# Designing a nanobody against C. elegans profilin-1

The target was profilin-1, a small actin-binding protein from Caenorhabditis elegans. The site lay across its N-terminal and C-terminal helices and the adjoining loops.

Target sequence: MSGWNAYIDTMTAAAPSIKRCAIVGAADGSVWARTEADNVFKASEEELKTFVALFNDVTQVPAKGADIEGVHYVVPRTEESLIFGKKENTGFFAVKTKSAVLIAVYEGPNEVAAQVRKAVESMQTYLNNAGY

Starting nanobody (VHH): QVQLQESGGGLVQPGGSLRLSCAASGFTFSTYDMYWVRQAPEKGLEWVSTISYSGSNTYYKDSVKGRFTVSRDNAKNTLYLQMNSLKPEDAAQYYCAKDYDILTGSFGELDYRGQGTQVTVSS

Computed backbone of the complex, before any changes:
């Protein structure tokens, strides 16, 4: 078990409507940690490599959407280090740090989505401040 | 407008039980994940438990797992914490929260916690 698993546990406890999440390398999408067992985050290396590359120019993402875990999401808007994807009652927030991308897939109403975003952004700030 | 009111604390002997309640108003309770936090003497704010908006997912600080049970009744806008097998180290002021950051150990910018309810465990 990597030392990164503690951050996965913290995110799920902070936003319990997160169904699956992962921390991946920003350069290549390599998985540093993810939810396991009954809630395995299932994205291929190829998909993750493509996904993290979206942060090279987030302004182009709303026009084409984003794929993660084989699911296509509409991307209503982006920010420089954040991509929000939505499909029906589910969605994801992905944020980029200096070295990593945090991905959280959730299910729930808009109020829950806002709580998920806050949890992911808090972890983004924490990792950036720690040099990652 | 958001109001959270904790109740149910008291004095109990080690091994005893208490049930805390948190009455919520001023927001749509059933669409928010909720938190229990406590402030013990000589410790800052400490996360205790988290429950999802529907009540289907619960999480606990390791030291309370198996002894505490968080639940909610969305029809009554009420959050609960059943505390069994209480220990002296559980003595604290307990708060429910709509917005709490586990990483920083702090409430959000709009601190909506109530007055809290005191749990005292005497030996």
């Amino acid at each position: 078990m990597s030392g990164w698993n503690a951050y996965i546990d913290t995110m799920t406890a902070a936003a319990p409507s997160i169904k699956r999440c992962a921390i991946v390398g920003a350069a290549d999408g390599s998985v540093w940690a993810r939810t396991e067992a009954d809630n395995v985050f299932k994205a291929s290396e190829e998909e993750l490599k493509t996904f993290v590359a979206l942060f090279n120019d987030v302004t182009q993402v709303p026009a084409k959407g984003a794929d993660i875990e084989g699911v296509h999401y509409v991307v209503p808007r982006t920010e420089e280090s954040l991509i929000f994807g939505k499909k029906e009652n589910t969605g994801f927030f992905a944020v980029k740090t200096k070295s990593a991308v945090l991905i959280a897939v959730y299910e729930g109403p808009n109020e829950v989505a806002a709580q998920v975003r806050k949890a992911v952004e808090s972890m983004q700030t924490y990792l950036n401040n720690a040099g990652y | 407008q958001v109001q959270l009111q904790e109740s149910g604390g008291g004095l109990v002997q080690p091994g005893g039980s208490l049930r805390l309640s948190c009455a919520a108003s001023g927001f749509t309770f059933s669409t928010y994940d909720m938190y229990w936090v406590r402030q013990a003497p000589e410790k800052g704010l400490e996360w205790v438990s988290t429950i999802s908006y529907s009540g289907s997912n619960t999480y606990y600080k390791d030291s309370v797992k198996g002894r505490f049970t968080v639940s909610r009744d969305n029809a009554k806008n009420t959050l609960y914490l059943q505390m069994n097998s209480l220990k002296p180290e559980d003595a604290a002021q307990y708060y429910c929260a709509k917005d709490y950051d586990i990483l920083t150990g702090s409430f959000g910018e709009l601190d909506y916690r109530g007055q809290g309810t005191q749990v005292t465990v005497s030996s």

All structures and binding outcomes here were computed, not measured. Numbering is sequential along each chain and follows no antibody scheme.

At the start, the binder's CDR1 met target Pro109, Glu111 and Gln115, while CDR2 gathered around target Ala13 and Pro16. CDR3 reached both helices, including target Thr10, Lys118, Ser122 and Met123.

## Trial 1

Asp99Ala/Leu110Phe changed the binder's CDR3, where Asp99 formed a salt bridge with target Lys118 and Leu110 had no stable contact. Computed binding went down sharply, and the starting design remained the running best. The variant could not be placed reliably, leaving no contacts to show which substitution was responsible.

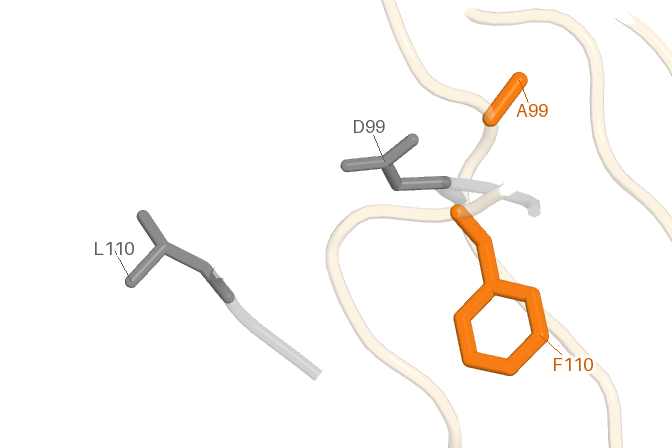
Asp99Ala/Leu110Phe, with the old binder overlaid on the new pose (old side chains gray, new ones orange; target residues are blue in close-ups, but none is near enough here). Throughout, dashed lines are the polar contacts of just the one model drawn; the text goes by what most predictions agree on, which may be fewer bonds.

## Trial 2

Thr104Pro/Leu110Phe replaced two CDR3 residues that did not consistently touch the target. The pair was predicted to be very damaging and was dropped. No dependable binding pose emerged. Proline restricts the backbone and may have distorted the loop, but its effect was not isolated.

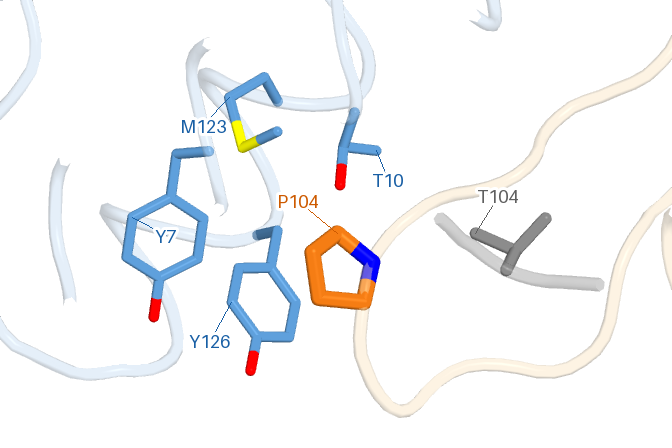
Thr104Pro, with the old binder overlaid on the new pose, near target Tyr7, Thr10, Met123 and Tyr126.

## Trial 3

Leu103Phe enlarged a CDR3 side chain that rested against target Thr10, Ser122 and Met123. By the model, this design was far less likely to bind, so Leu103 stayed. The variant's position on the target was uncertain. A plausible explanation is that the space between the helices suits a branched aliphatic group better than a larger, rigid ring.

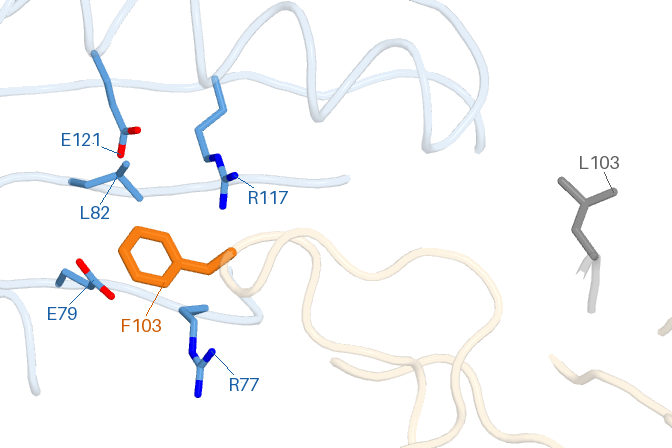
Leu103Phe, with the old binder overlaid on the new pose, near target Arg77, Glu79, Leu82, Arg117 and Glu121.

## Trial 4

Asp99Gln put a longer, neutral amide in place of the binder's salt-bridge partner for target Lys118. The modelled interface improved, making this the running best. Gln99 packed against the same lysine. Exposed salt bridges often contribute little because both charges are already well hydrated, so packing along the lysine may have been worth more.

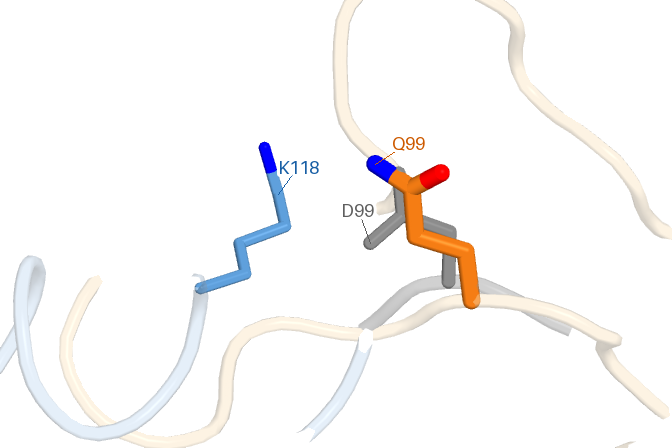
Asp99Gln beside target Lys118.

## Trial 5

In Gln99Asp/Asp101Gln/Leu110Phe, the outgoing Gln99 lay against target Lys118, Asp101 hydrogen-bonded to target Ser122, and Leu110 had no regular partner. The design was predicted to bind much more weakly and was set aside.

The salt bridge returned, but Gln101 lost the Ser122 bond and only grazed Lys118. Binder Tyr100 gained contacts with target Ala14, Lys118 and Ala119, while binder Tyr53, Ile102 and Leu103 lost their packing with target Ser17, Ala13 and Thr10, respectively. Losing the hydrogen bond may have added to the cost of restoring Asp99.

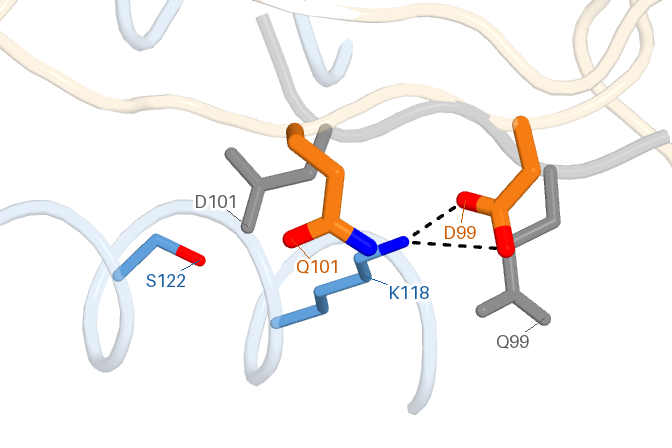
Gln99Asp and Asp101Gln with target Lys118 and Ser122.

## Trial 6

Next came Gln99Asp/Ser106Pro/Leu110Phe. Of these CDR3 residues, only Gln99 had a steady partner, target Lys118. Computed binding fell steeply, leaving the running best unchanged. The model found no convincing placement. Reversing trial 4 probably cost something, and proline may have disturbed the loop, but the effects could not be separated.

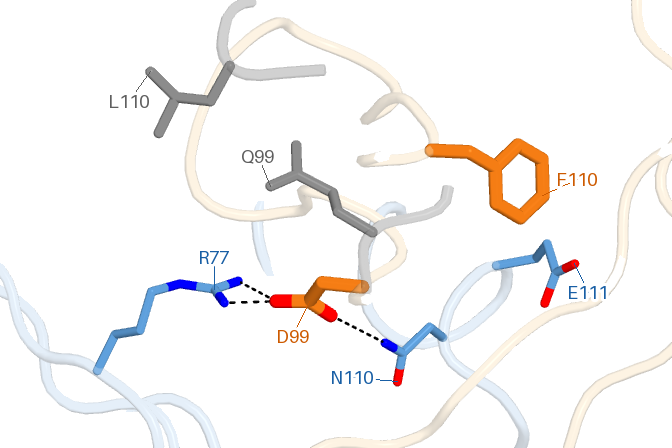
Gln99Asp and Leu110Phe, with the old binder overlaid on the new pose, near target Arg77, Asn110 and Glu111.

## Trial 7

Gln99Asp/Leu110Phe/Tyr112Val changed the residue lying against target Lys118 and two CDR3 residues without lasting target contacts. The modelled interface deteriorated, and none of the substitutions was kept. Asp99 regained its salt bridge, while binder Phe110 and Val112 formed no stable contacts. Given trial 4, the return to aspartate could be enough to explain the decline.

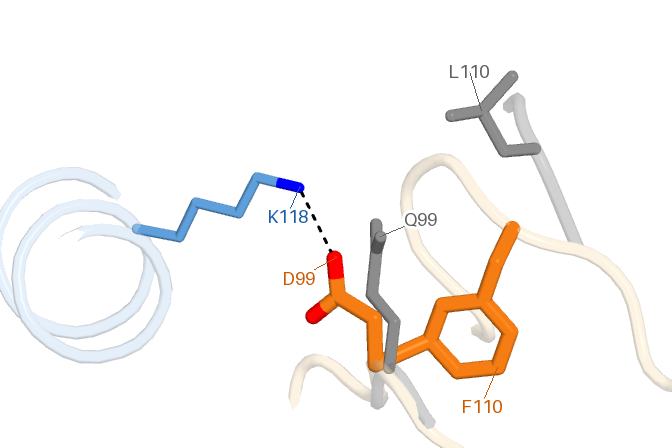
Gln99Asp and Leu110Phe, shown with target Lys118.

## Trial 8

Ser54Thr/Tyr112Ser altered one position in CDR2 and one in CDR3, neither in steady contact with profilin. Computed binding went up, and both joined Gln99 in the running best. The new residues did not engage the target either, and binder Asp33 and Asn57 lost packing with target Gln115 and Pro16, respectively. The contacts do not explain this gain.

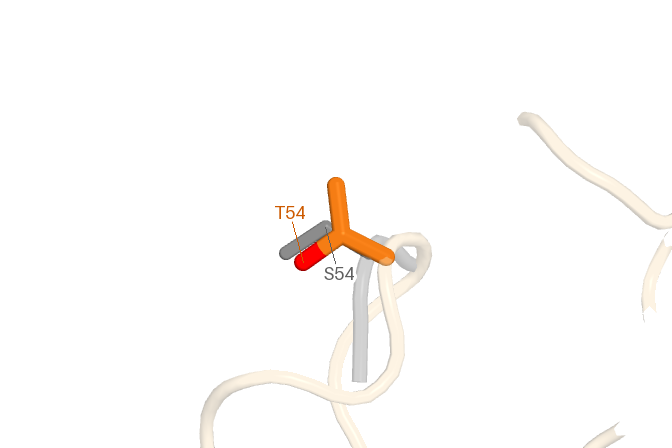
Ser54Thr, with no target residue near enough to draw.

## Trial 9

Gln99Trp/Ile102Leu introduced an indole where glutamine met target Lys118 and moved the branch point of the side chain touching target Ala13 and Ala14. This design was predicted to bind much more tightly and became the running best.

Trp99 spread over target Gln115, Lys118 and Ala119. Leu102 kept both alanine contacts, although binder Thr50 stopped packing against Ala13. The broad ring probably buried more of the C-terminal helix, including the nonpolar stems of glutamine and lysine. Because the substitutions came together, neither can take sole credit.

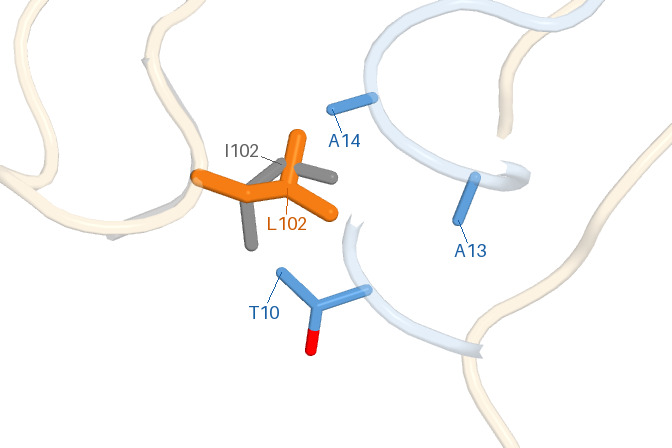
Ile102Leu beside target Thr10, Ala13 and Ala14.

## Trial 10

Tyr32Leu/Tyr59Asn removed two of the binder's rings. Tyr32 in CDR1 touched target Glu111 and Gln115, and Tyr59 in CDR2 covered target Thr12, Ala13 and Pro16. The pair was predicted to be tolerated, with no clear gain, and was not adopted.

Leu32 retained both partners, Asn59 reached only Ala13, and binder Thr31 gained a backbone-to-backbone hydrogen bond with target Val112. That bond may have offset the lost packing, or the rings may have contributed little.

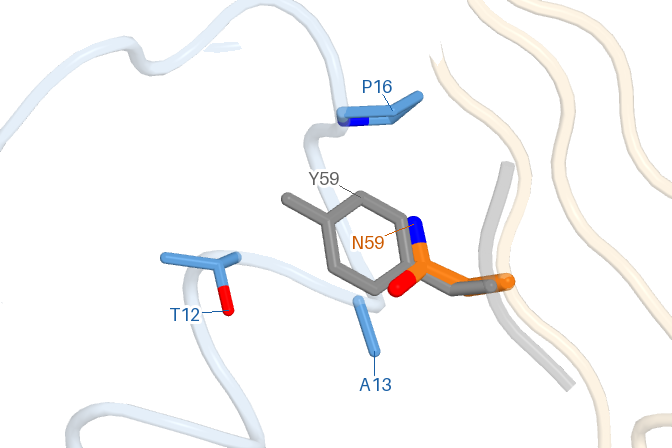
Tyr59Asn with target Thr12, Ala13 and Pro16.

## Trial 11

Ser56Asp/Leu110Phe added a charge in CDR2 and a ring in CDR3, at positions lacking stable target contacts. Computed binding stayed about level, and the running best was retained. Neither new side chain found a partner. This suggests that Phe110 was fairly harmless in this background, and cautions against blaming it for the earlier losses.

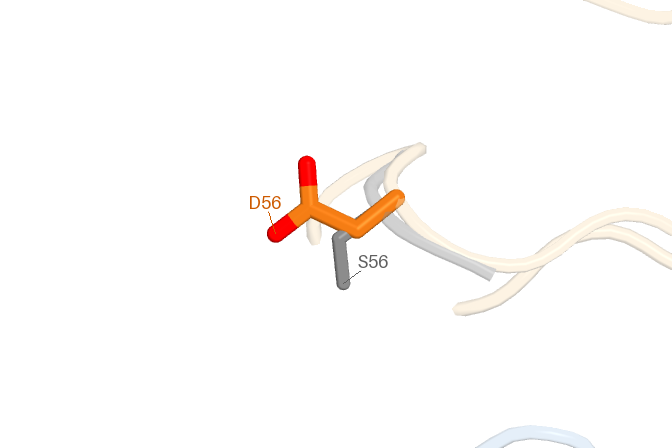
Ser56Asp, with no target residue within drawing range.

## Trial 12

Asp101Leu/Leu110Phe made the binder's hydrogen-bond partner for target Ser122 nonpolar and again replaced the noncontacting Leu110. The modelled interface deteriorated badly, so the pair was rejected.

Neither new residue held a target contact. Binder Asp33 lost its bond to the backbone of target Ser17 but gained packing with target Gln115. Binder Trp99 exchanged target Ala119 for Ala114, and binder Leu102 lost target Ala13. Since Phe110 was tolerated in trial 11, removing Asp101 is the likelier cause, consistent with trial 5.

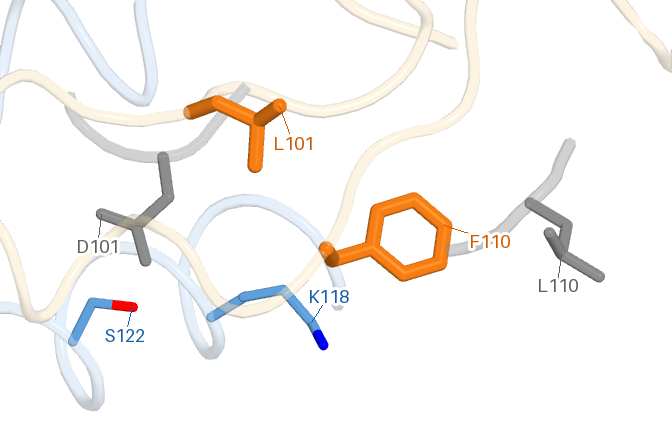
Asp101Leu/Leu110Phe with target Lys118 and Ser122.

## Trial 13

Tyr100His/Leu102Ile/Leu110Phe changed three CDR3 residues, of which only Leu102 steadily touched the target, at Ala13 and Ala14. The result was far less likely to bind, by the model, and was discarded.

Ile102 kept both alanines and added target Thr10, while His100 and Phe110 had no stable partners. Binder Asp33 shifted its contacts as in trial 12, and binder Tyr32 and Trp99 lost target Gln115 and Ala119, respectively. Tyr100 may have supported the loop's shape, though the isoleucine could also have contributed to the loss.

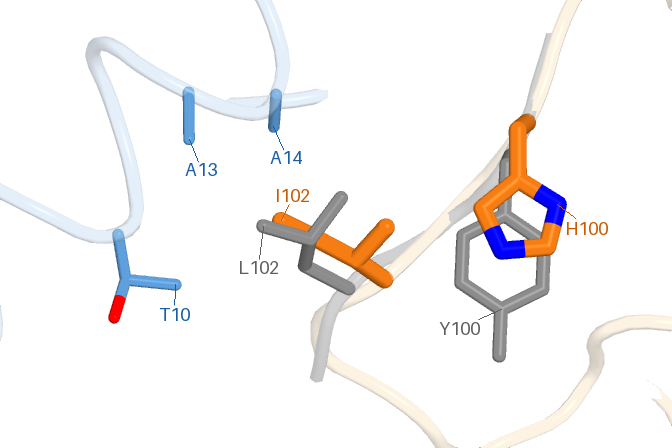
Leu102Ile and Tyr100His with target Thr10, Ala13 and Ala14.

## Trial 14

Leu102Ile/Gly108Ala/Leu110Phe replaced the leucine resting on target Ala13 and Ala14, plus two CDR3 residues without regular contacts. The combination was predicted to be damaging and was not carried forward.

Ile102 touched the same alanines, and binder Ala108 and Phe110 gained no partners. Binder Asp33 again lost its bond to the backbone of target Ser17. Together with trials 9 and 13, this hints that leucine fits position 102 better than the beta-branched isoleucine, although that swap was never tested alone.

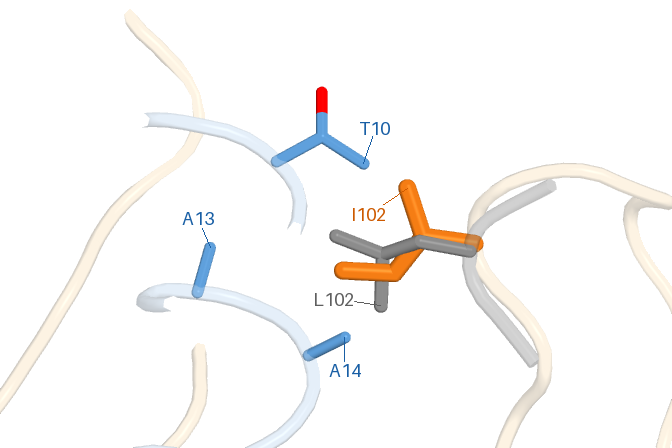
Leu102Ile next to target Thr10, Ala13 and Ala14.

## What this target wants from a binder

The best design came from trial 9 and carried Ser54Thr/Asp99Trp/Ile102Leu/Tyr112Ser relative to the start. It was predicted to bind far more tightly than the starting nanobody, with a confidently modelled interface.

Final sequence: QVQLQESGGGLVQPGGSLRLSCAASGFTFSTYDMYWVRQAPEKGLEWVSTISYTGSNTYYKDSVKGRFTVSRDNAKNTLYLQMNSLKPEDAAQYYCAKWYDLLTGSFGELDSRGQGTQVTVSS

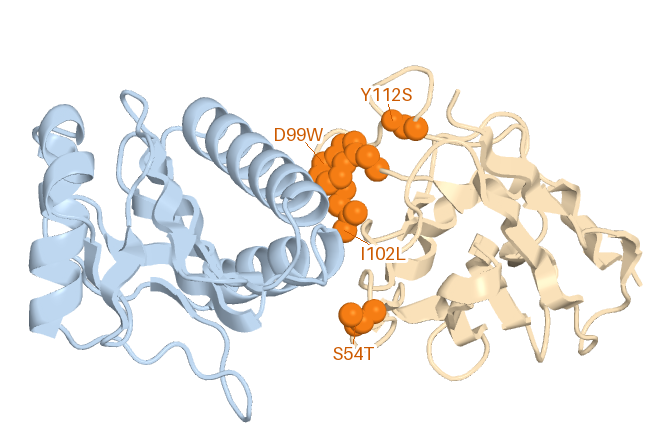
The whole final complex, with the target pale blue, the binder pale orange and the side chains that differ from the start as orange spheres.

The predictions favor a CDR3 that covers both helices with nonpolar side chains while keeping a polar anchor. Binder position 99 did best with tryptophan across target Gln115, Lys118 and Ala119, paired with leucine at 102 over target Ala13 and Ala14. Binder Leu103 fitted against target Thr10, Ser122, Met123 and Tyr126, and the short carboxylate of binder Asp101 supplied the anchor to Ser122.

Around this core, binder Asp33, Tyr35, Thr50 and Asn57 hydrogen-bonded to the target's Ala13 to Ser17 stretch, largely through its backbone. They were never varied, so keeping them is the cautious choice. Binder positions 32, 56 and 59 appeared more permissive.

The predictions argue against phenylalanine at binder position 103, replacing Asp101, or restoring Asp99 just to gain a salt bridge. Prolines at 104 or 106, histidine at 100 and alanine at 108 also warrant caution, though each was tried only alongside other substitutions.